Side-chain replacements in an antibody against a helix-turn-helix protein

The target is a DNA-binding helix-turn-helix protein from Pseudomonadota, possibly one domain of a longer chain. Its sequence is: MENIVIAFGKVIRQLRKERKLSQEQLGFEADLQRIYVSKLELGQQQPSLTTIFKLANGLQCSASELIQQTEEINRGENK

The site spans several helices and their connecting loops, and the binder is an antibody Fv. The starting design is: VH: EVQLVQSGAEVKKPGASVKVSCKASGYTFTRYVMHWVRQAPGQGLEWIGGISPLSLRTFYRRKFQGRVTMTADTSTSTVYMELSSLRSEDTAVYYCARISSPDSNGWGYWGQGTLVTVSS VL: DVQVTQSPSSLSASVGDRVTITCRSSQSPRYEDGISDVSWYLHKPGKAPQLLIYETSKRASGVPDRFSGSGSGTDFTLTISSLQPEDFATYYCQQSFGRLQTFGQGTKVEIK

Backbone model:
């Protein structure tokens, strides 16, 4: 379960970079501090449910898409 | 090279509006929030608000809510800040600013400043 | 809105002095979004603010190593180890709270 926090961070970073967003801009779009976005991307903090939905809105995708991609990465990293 | 070039000085009467521009070059315009900061004579730096040129979403300091409007034109890579119902205390130098890099904070890029003078 | 307070508001110093400026926020670190860091700027009349320190302790490009930053939680410090003639200016800290950006009121460093 520790690995899902790291996997989630990787999903957020990947999607942010695909959308060509700075961490500050993702934070601005999601109403989160840049430093908090940075810690989430590094797997240093577990996001709340509210934070996951804020990030989905900021990334212009669904929260379920974030969770699905997290599961895919977490499954691969446990191999 | 990143550059932020602002419009020239303005003199306005109380009750008027002013619109300051900030033209960006040397980077992907939509990747970064643009912030506006002012400094009145003898006063400190005061953040006014910011705009995402990607989504056009804005967020304003509460003090300016209702008087400030920020817009962006991606075809010209230009951000605008309009301040209405001007008062003498709105006399200030207005700056646009952007963060230094995509993975940090700290605003390393600033416009040259635009003096707005509000006088009777 | 969240308050950011600098101390002192002004100081007089001589070239070669060690100068310390503090920055304190009113925001509590109780929640996941309460984590903060600080940026420090130098500002001289007629010029744009100049970034000195970001992410609490990282020097911006071209900033001399006499400038250092430290702190955590709600309390942050800028230190100038040996004041130079070009360092007489007003210094500002800046913190972010969600989308909100807040500057301290400034610290003016004057020639004694």
């Amino acid at each position: 379960m520790e690995n899902i926090v790291i996997a989630f961070g990787k999903v957020i970073r990947q999607l942010r970079k695909e959308r060509k967003l700075s961490q500050e801009q993702l934070g601005f779009e999601a109403d989160l501090q840049r430093i908090y976005v940075s810690k989430l991307e590094l797997g240093q903090q577990q996001p709340s449910l509210t934070t996951i939905f804020k990030l989905a809105n900021g990334l212009q995708c669904s929260a379920s898409e974030l969770i699905q991609q997290t599961e895919e990465i977490n499954r691969g990293e446990n191999k | 090279e990143v550059q932020l070039v602002q419009s020239g000085a303005e003199v306005k009467k109380p009750g008027a509006s002013v619109k300051v521009s900030c033209k960006a070059s040397g980077y992907t315009f939509t990747r970064y929030v643009m912030h506006w900061v002012r400094q009145a004579p003898g006063q400190g730096l005061e953040w006014i608000g910011g705009i995402s040129p990607l989504s056009l979403r804005t967020f304003y300091r509460r003090k300016f809510q209702g008087r400030v409007t920020m817009t962006a034109d991606t075809s010209t890579s230009t951000v605008y800040m309009e301040l209405s119902s001007l008062r003498s205390e709105d006399t200030a130098v207005y700056y646009c600013a952007r963060i230094s890099s995509p993975d940090s904070n700290g605003w390393g890029y600033w416009g040259q400043g635009t003096l707005v003078t509000v006088s009777s | 809105d969240v308050q950011v307070t600098q101390s002192p508001s002004s100081l007089s110093a001589s070239v070669g002095d060690r100068v310390t400026i503090t920055c304190r926020s009113s925001q509590s670190p109780r929640y996941e979004d309460g984590i903060s860091d600080v940026s420090w700027y130098l500002h001289k009349p007629g010029k744009a603010p100049q970034l000195l320190i970001y992410e609490t302790s990282k020097r911006a490009s071209g900033v001399p190593d006499r400038f250092s930053g430290s702190g955590s939680g709600t309390d942050f410090t800028l230190t100038i180890s040996s004041l130079q003639p070009e360092d007489f200016a007003t210094y500002y800290c800046q913190q972010s709270f969600g989308r909100l950006q807040t500057f301290g009121q400034g610290t003016k460093v004057e020639i004694k």

Numbering runs sequentially along each chain, and antibody residues are marked heavy or light. The structures and outcomes described here are all computed predictions, with no binding measured.

At the start, the heavy chain covers a target helix bearing E24, Q25, F28 and E29, while the light chain meets target D31, Q33, R34, I35 and Y36. Each variant is compared with the incumbent, the best design so far.

For binding to the target, light Q101R is predicted to be neutral. The glutamine in CDR-L3 has no lasting contact, whereas arginine reaches target E24 and forms a salt bridge. Meanwhile, light S96 loses its backbone hydrogen bond to target Q33, which may offset the new charge pair. The starting design remains the incumbent.

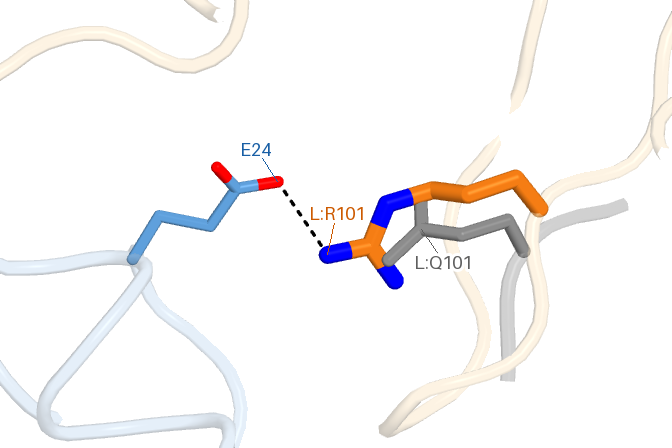
Light Q101R beside target E24, with the old side chain gray, the new one orange and target residues blue. These views use one predicted model apiece and draw its polar contacts as dashes; the description keeps to bonds found in a majority of the models.

It seems from the model that heavy N105Q, when placed in the incumbent, is inconsequential for binding. In CDR-H3, asparagine only grazes target R34, while the longer glutamine lies against it and makes a hydrogen bond. However, heavy D103 loses its backbone hydrogen bond to that arginine and comes near the like-charged target E41. The replacement is not kept.

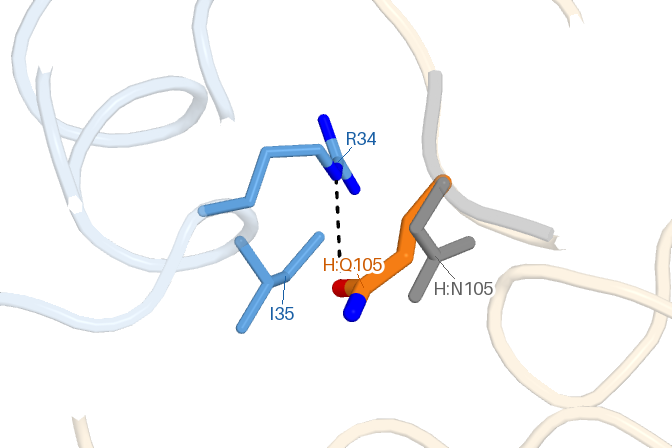
Heavy N105Q with target R34 and I35.

Predicted binding, given heavy I99T + heavy N105D + light D37V, rises sharply. Aspartate at heavy 105 turns a glancing contact with target R34 into packing and a salt bridge. In CDR-L1, valine rests against target I35, a nonpolar side chain that the old aspartate hardly reached. Threonine at heavy 99 draws back from target E24, and heavy R31 and Y32 give up some contacts. Better matching of charged and nonpolar surfaces plausibly explains the gain, though no single replacement can take the credit. All three pass into the new incumbent.

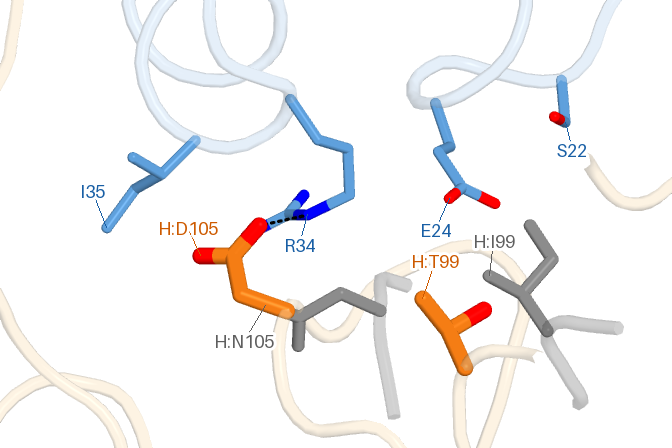
Heavy N105D and heavy I99T with target S22, E24, R34 and I35.

With light I35W introduced, the modelled affinity holds steady. Like isoleucine, tryptophan at this CDR-L1 position touches target I35 and K39 and keeps a backbone hydrogen bond to target Q33, but it misses target Y36. Other light-chain contacts lapse as the heavy chain gains some, so the larger ring appears merely to redistribute the interface. Isoleucine stays.

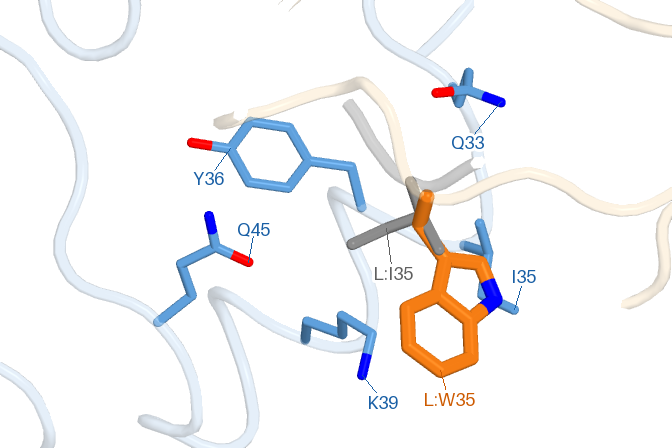
Light I35W with target Q33, I35, Y36 and K39.

For predicted binding, heavy S104G is neutral. Serine and glycine in this part of CDR-H3 both just brush target R34, suggesting that the hydroxyl contributes little. Neighboring heavy D103 gains a backbone hydrogen bond to that arginine, but the incumbent stands.

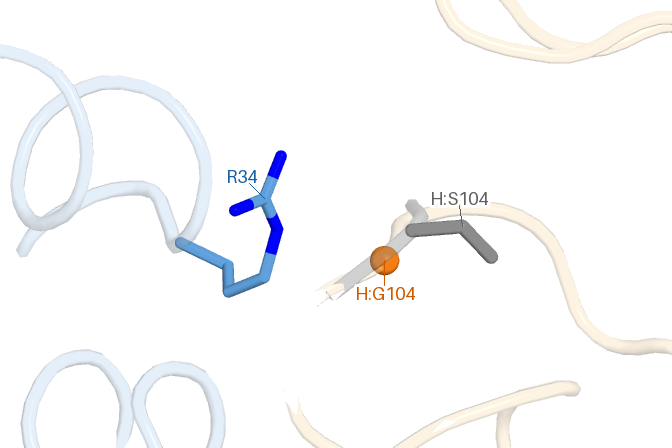
Heavy S104G beside target R34.

Placed in the incumbent, heavy D105T + light D33Y + light I35Y seems strongly unfavorable to computed binding. Threonine still touches target R34 but cannot form the salt bridge. Tyrosine at light 33 lies against target L32 and Y36, giving up the aspartate's hydrogen bonds to target S48 and T51. Tyrosine at light 35 keeps target K39 and bonds to target Q45, but leaves target Q33, I35 and Y36. Any of these losses could matter, and the variant is set aside.

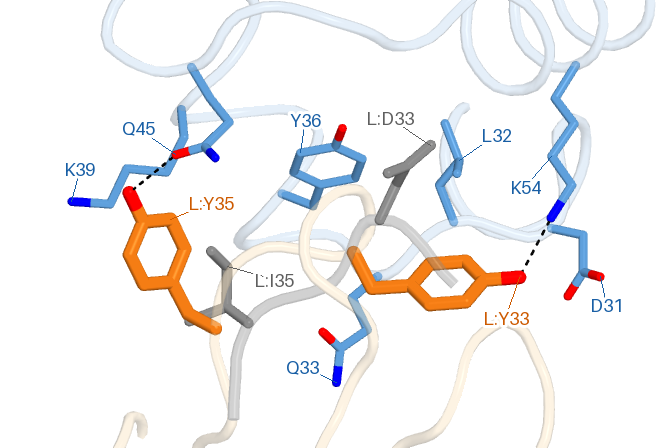
Light I35Y and light D33Y with target L32, Q33, Y36, K39 and Q45.

Binding to the target, given heavy S52N, is predicted to rise. The incumbent's serine in CDR-H2 hydrogen-bonds to target Q25 and touches target F28. Asparagine preserves both, packs against target Q25 and also bonds to target E29, while heavy R31 gains a bond to the backbone of target K20. Serine reaches that glutamate in some other models, so the advantage probably lies in the amide's overall fit. This variant becomes the incumbent.

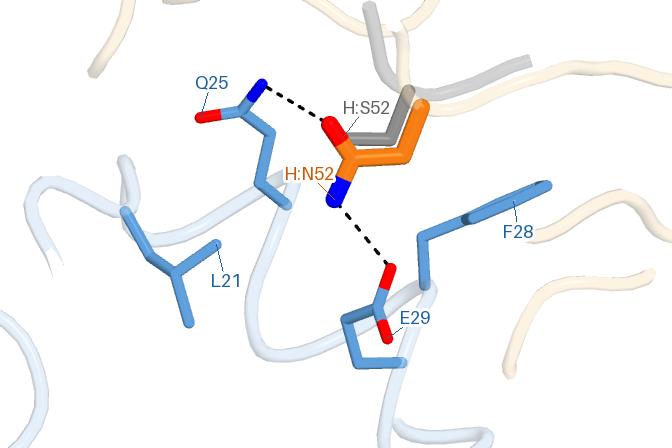
Heavy S52N with target L21, Q25, F28 and E29.

With heavy N52Y introduced, the expected affinity falls steeply. Tyrosine leans on target L21 and Q25, but the hydrogen bonds to target Q25 and E29 disappear, as does the contact with target F28. Because this replacement comes alone, it gives good grounds to infer that the position suits a compact polar group better than a bulky ring. Asparagine is retained.

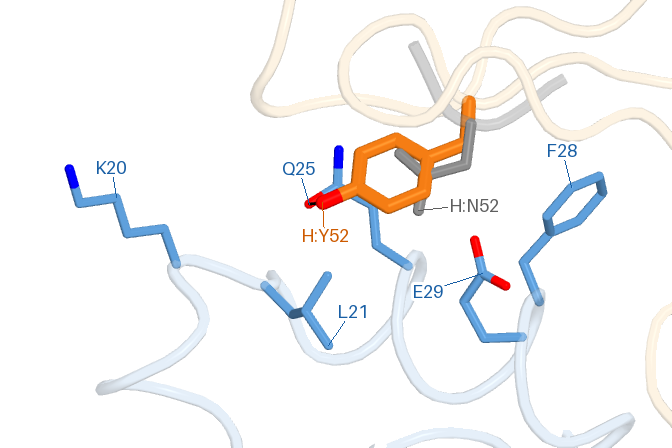
Heavy N52Y with target L21, Q25, F28 and E29.

For binding to the target, heavy S55N + heavy D105E + light R99K is computed to be detrimental. Asparagine in CDR-H2 keeps the hydrogen bond to target E29, and glutamate keeps the salt bridge to target R34 while adding contact with target I35. Lysine in CDR-L3 still lies against target F28 and D31, but lacks arginine's hydrogen bonds to the backbone of target F28 and E29. Arginine's branched tip offers more donors than lysine's amine, a possible explanation that this variant does not isolate. None of the three is kept.

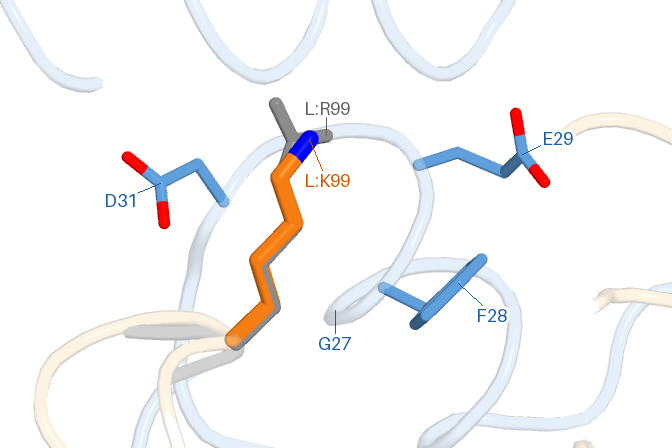
Light R99K with target G27, F28, E29 and D31.

It seems that heavy R57F + heavy D103R + light G34L is inconsequential for predicted binding. Phenylalanine in CDR-H2 gives up the salt bridge to target E29, still touches that residue, and picks up target F28 as heavy N52 lets go of it. Heavy 103, previously just grazing target R34, now makes a backbone hydrogen bond to it, and light 34 remains at the fringe of target Q33. Aromatic packing may compensate for the lost charge pair. The incumbent is unchanged.

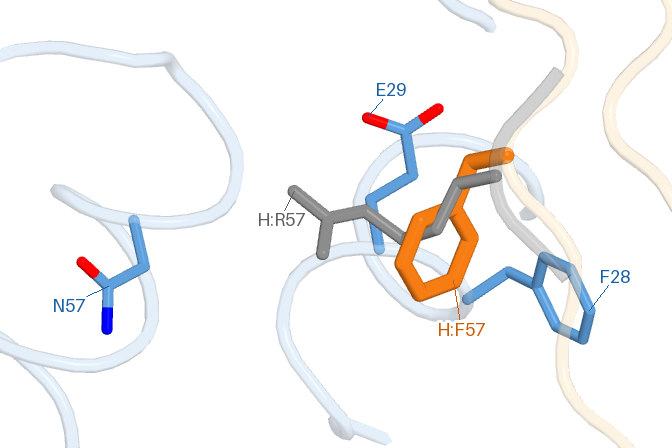
Heavy R57F with target F28, E29 and N57.

Modelled binding, given light D33E, stays level. The longer acid in CDR-L1 still rests on target Y36 but loses the hydrogen bond to target T51. That bond therefore looks dispensable, at least while the charge and packing are preserved. Aspartate stays.

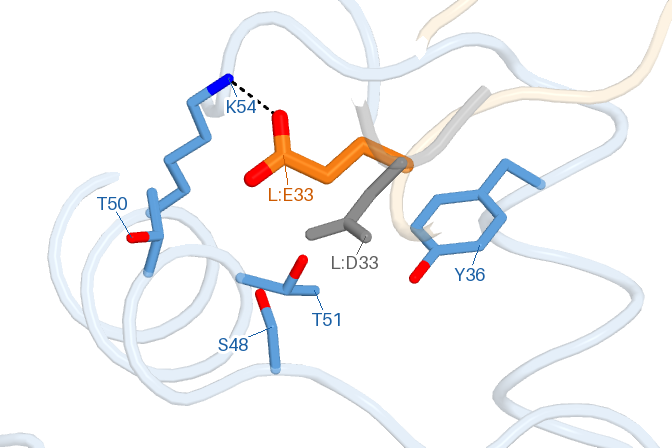
Light D33E with target Y36, S48 and T51.

With light G34T introduced, the predicted affinity holds steady. Threonine, like glycine, scarcely reaches target Q33, and no other contact changes. This CDR-L1 position apparently has room for a side chain but little use for one, and the incumbent keeps glycine.

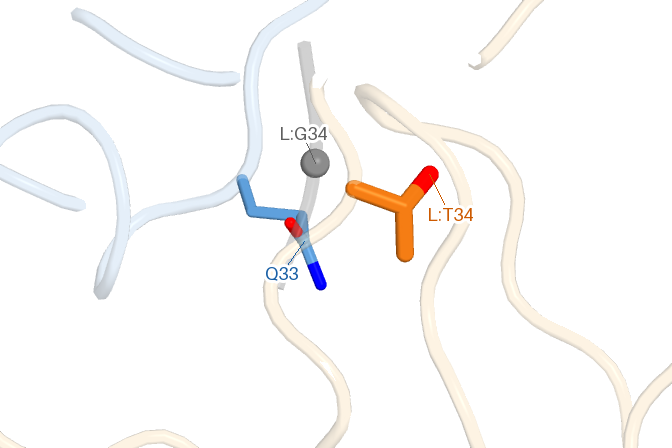
Light G34T beside target Q33.

For binding to the target, heavy R31Y + heavy G50Y + heavy T99K is predicted to be highly detrimental. Tyrosine in CDR-H1 removes a positive charge near target R16 and spreads over target K20, L21 and S22, but loses the bond to the backbone of target K20. Heavy Y50 and K99 turn marginal contacts into packing with target F28 and E24 respectively, though the lysine forms no salt bridge. Heavy V33 loses target F28, and heavy L54 loses target K20. Crowding is possible, but the contacts do not explain so large a drop. The variant is discarded.

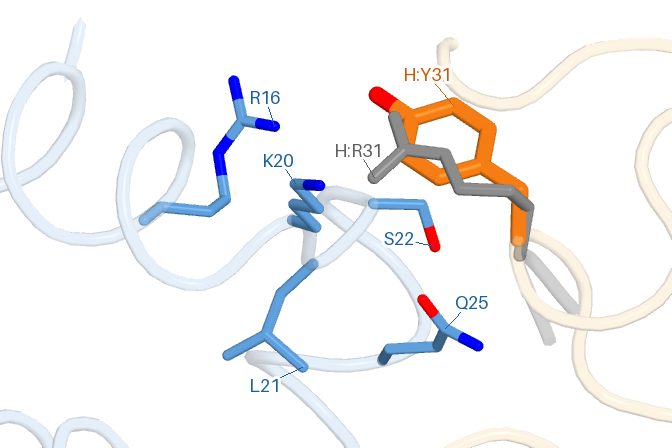
Heavy R31Y with target R16, K20, L21 and S22.

In the model, light R30P + light G34A + light G98V seems unfavorable to binding. Proline in CDR-L1 removes the salt bridge to target D31 and makes no stable contact of its own. Alanine remains peripheral to target Q33. Valine in CDR-L3 presses against target D31 and L32, which glycine only skimmed, while light S96 loses a hydrogen bond to target Q33. The missing charge pair is a reasonable suspect, though the effects cannot be separated. The incumbent stands.

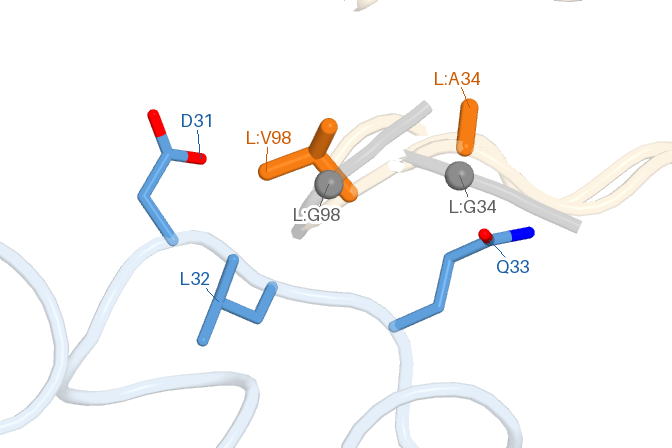
Light G98V and light G34A with target D31, L32 and Q33.

Expected binding, given heavy T30L + heavy D105W + light R99F, drops sharply. Leucine in CDR-H1 preserves the backbone hydrogen bond to target Q25. Tryptophan exchanges the salt bridge with target R34 for packing against target Q33 and I35. Phenylalanine covers target E24, G27 and F28, but its ring cannot donate arginine's hydrogen bonds to the target backbone. Added nonpolar contact seems a poor substitute for these polar interactions, and nothing is carried forward.

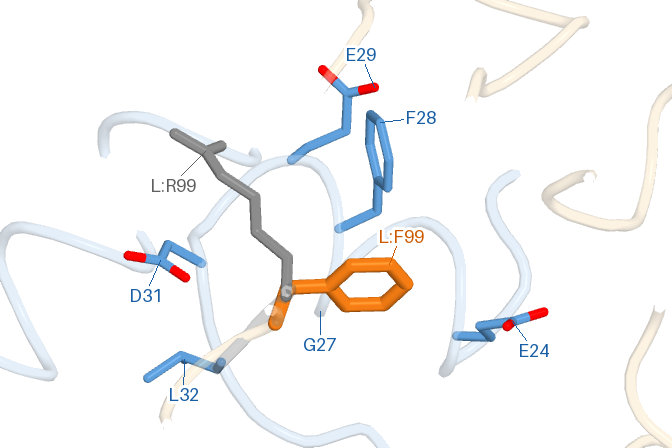
Light R99F with target E24, G27, F28, E29 and D31.

With heavy T30Q + heavy S55I + light R99Y introduced, the computed affinity falls. Heavy 30 again keeps its backbone bond to target Q25. Isoleucine puts hydrocarbon against target E29 where serine offered a hydrogen bond. Tyrosine bonds to target E24 and touches target G27, F28 and D31, but loses the bonds to the backbone of target F28 and E29. Either loss of hydrogen bonding may contribute, and the incumbent remains.

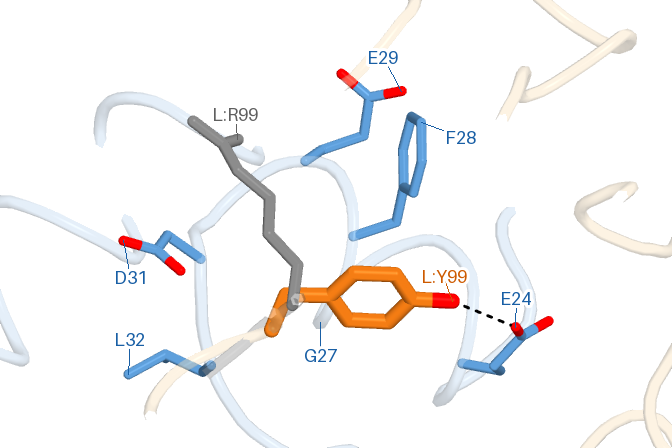
Light R99Y with target E24, G27, F28, E29 and D31.

The best design overall carries heavy S52N + heavy I99T + heavy N105D + light D37V. It is predicted to bind far better than the start, and its interface is modelled with confidence. Its sequence is: VH: EVQLVQSGAEVKKPGASVKVSCKASGYTFTRYVMHWVRQAPGQGLEWIGGINPLSLRTFYRRKFQGRVTMTADTSTSTVYMELSSLRSEDTAVYYCARTSSPDSDGWGYWGQGTLVTVSS VL: DVQVTQSPSSLSASVGDRVTITCRSSQSPRYEDGISVVSWYLHKPGKAPQLLIYETSKRASGVPDRFSGSGSGTDFTLTISSLQPEDFATYYCQQSFGRLQTFGQGTKVEIK

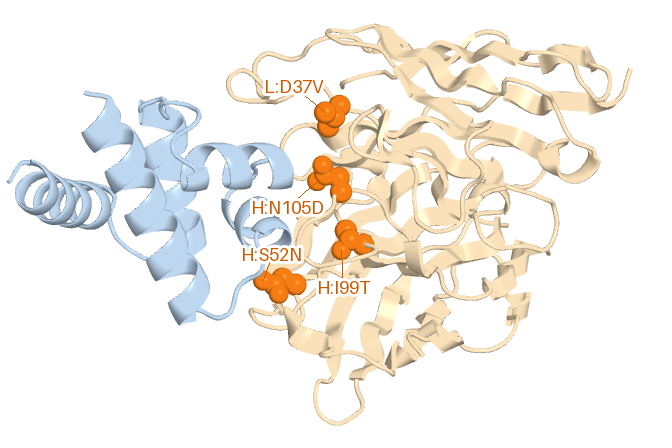
The final complex, with the target pale blue, the binder pale orange and side chains that differ from the start as orange spheres.

Along the target helix from E24 to E29, the predictions favor compact hydrogen-bonding partners. The clearest case is asparagine at heavy 52, which spans target Q25 and E29, accompanied by heavy H35 at target E24 and heavy S55 at target E29. Nonpolar groups meet nonpolar ones: heavy V33 and F59 lie on target F28, and light I35 and V37 on target I35.

The favored design also pairs heavy D105 and light E55 with target R34, pairs light R30 with target D31, keeps a small threonine at heavy 99, and uses light R99 to bond to the target backbone. These preferences are less certain, because they rest on grouped replacements or on contacts alone. Heavy 104 and light 33, 34, 35 and 101 tolerate the single replacements tried, without predicted gain. The predictions argue against tyrosine at heavy 52, against adding bulk at heavy 50 and 99 together with a ring at heavy 31, and against combinations that sacrifice the acid at heavy 105 or the arginines at light 30 and 99.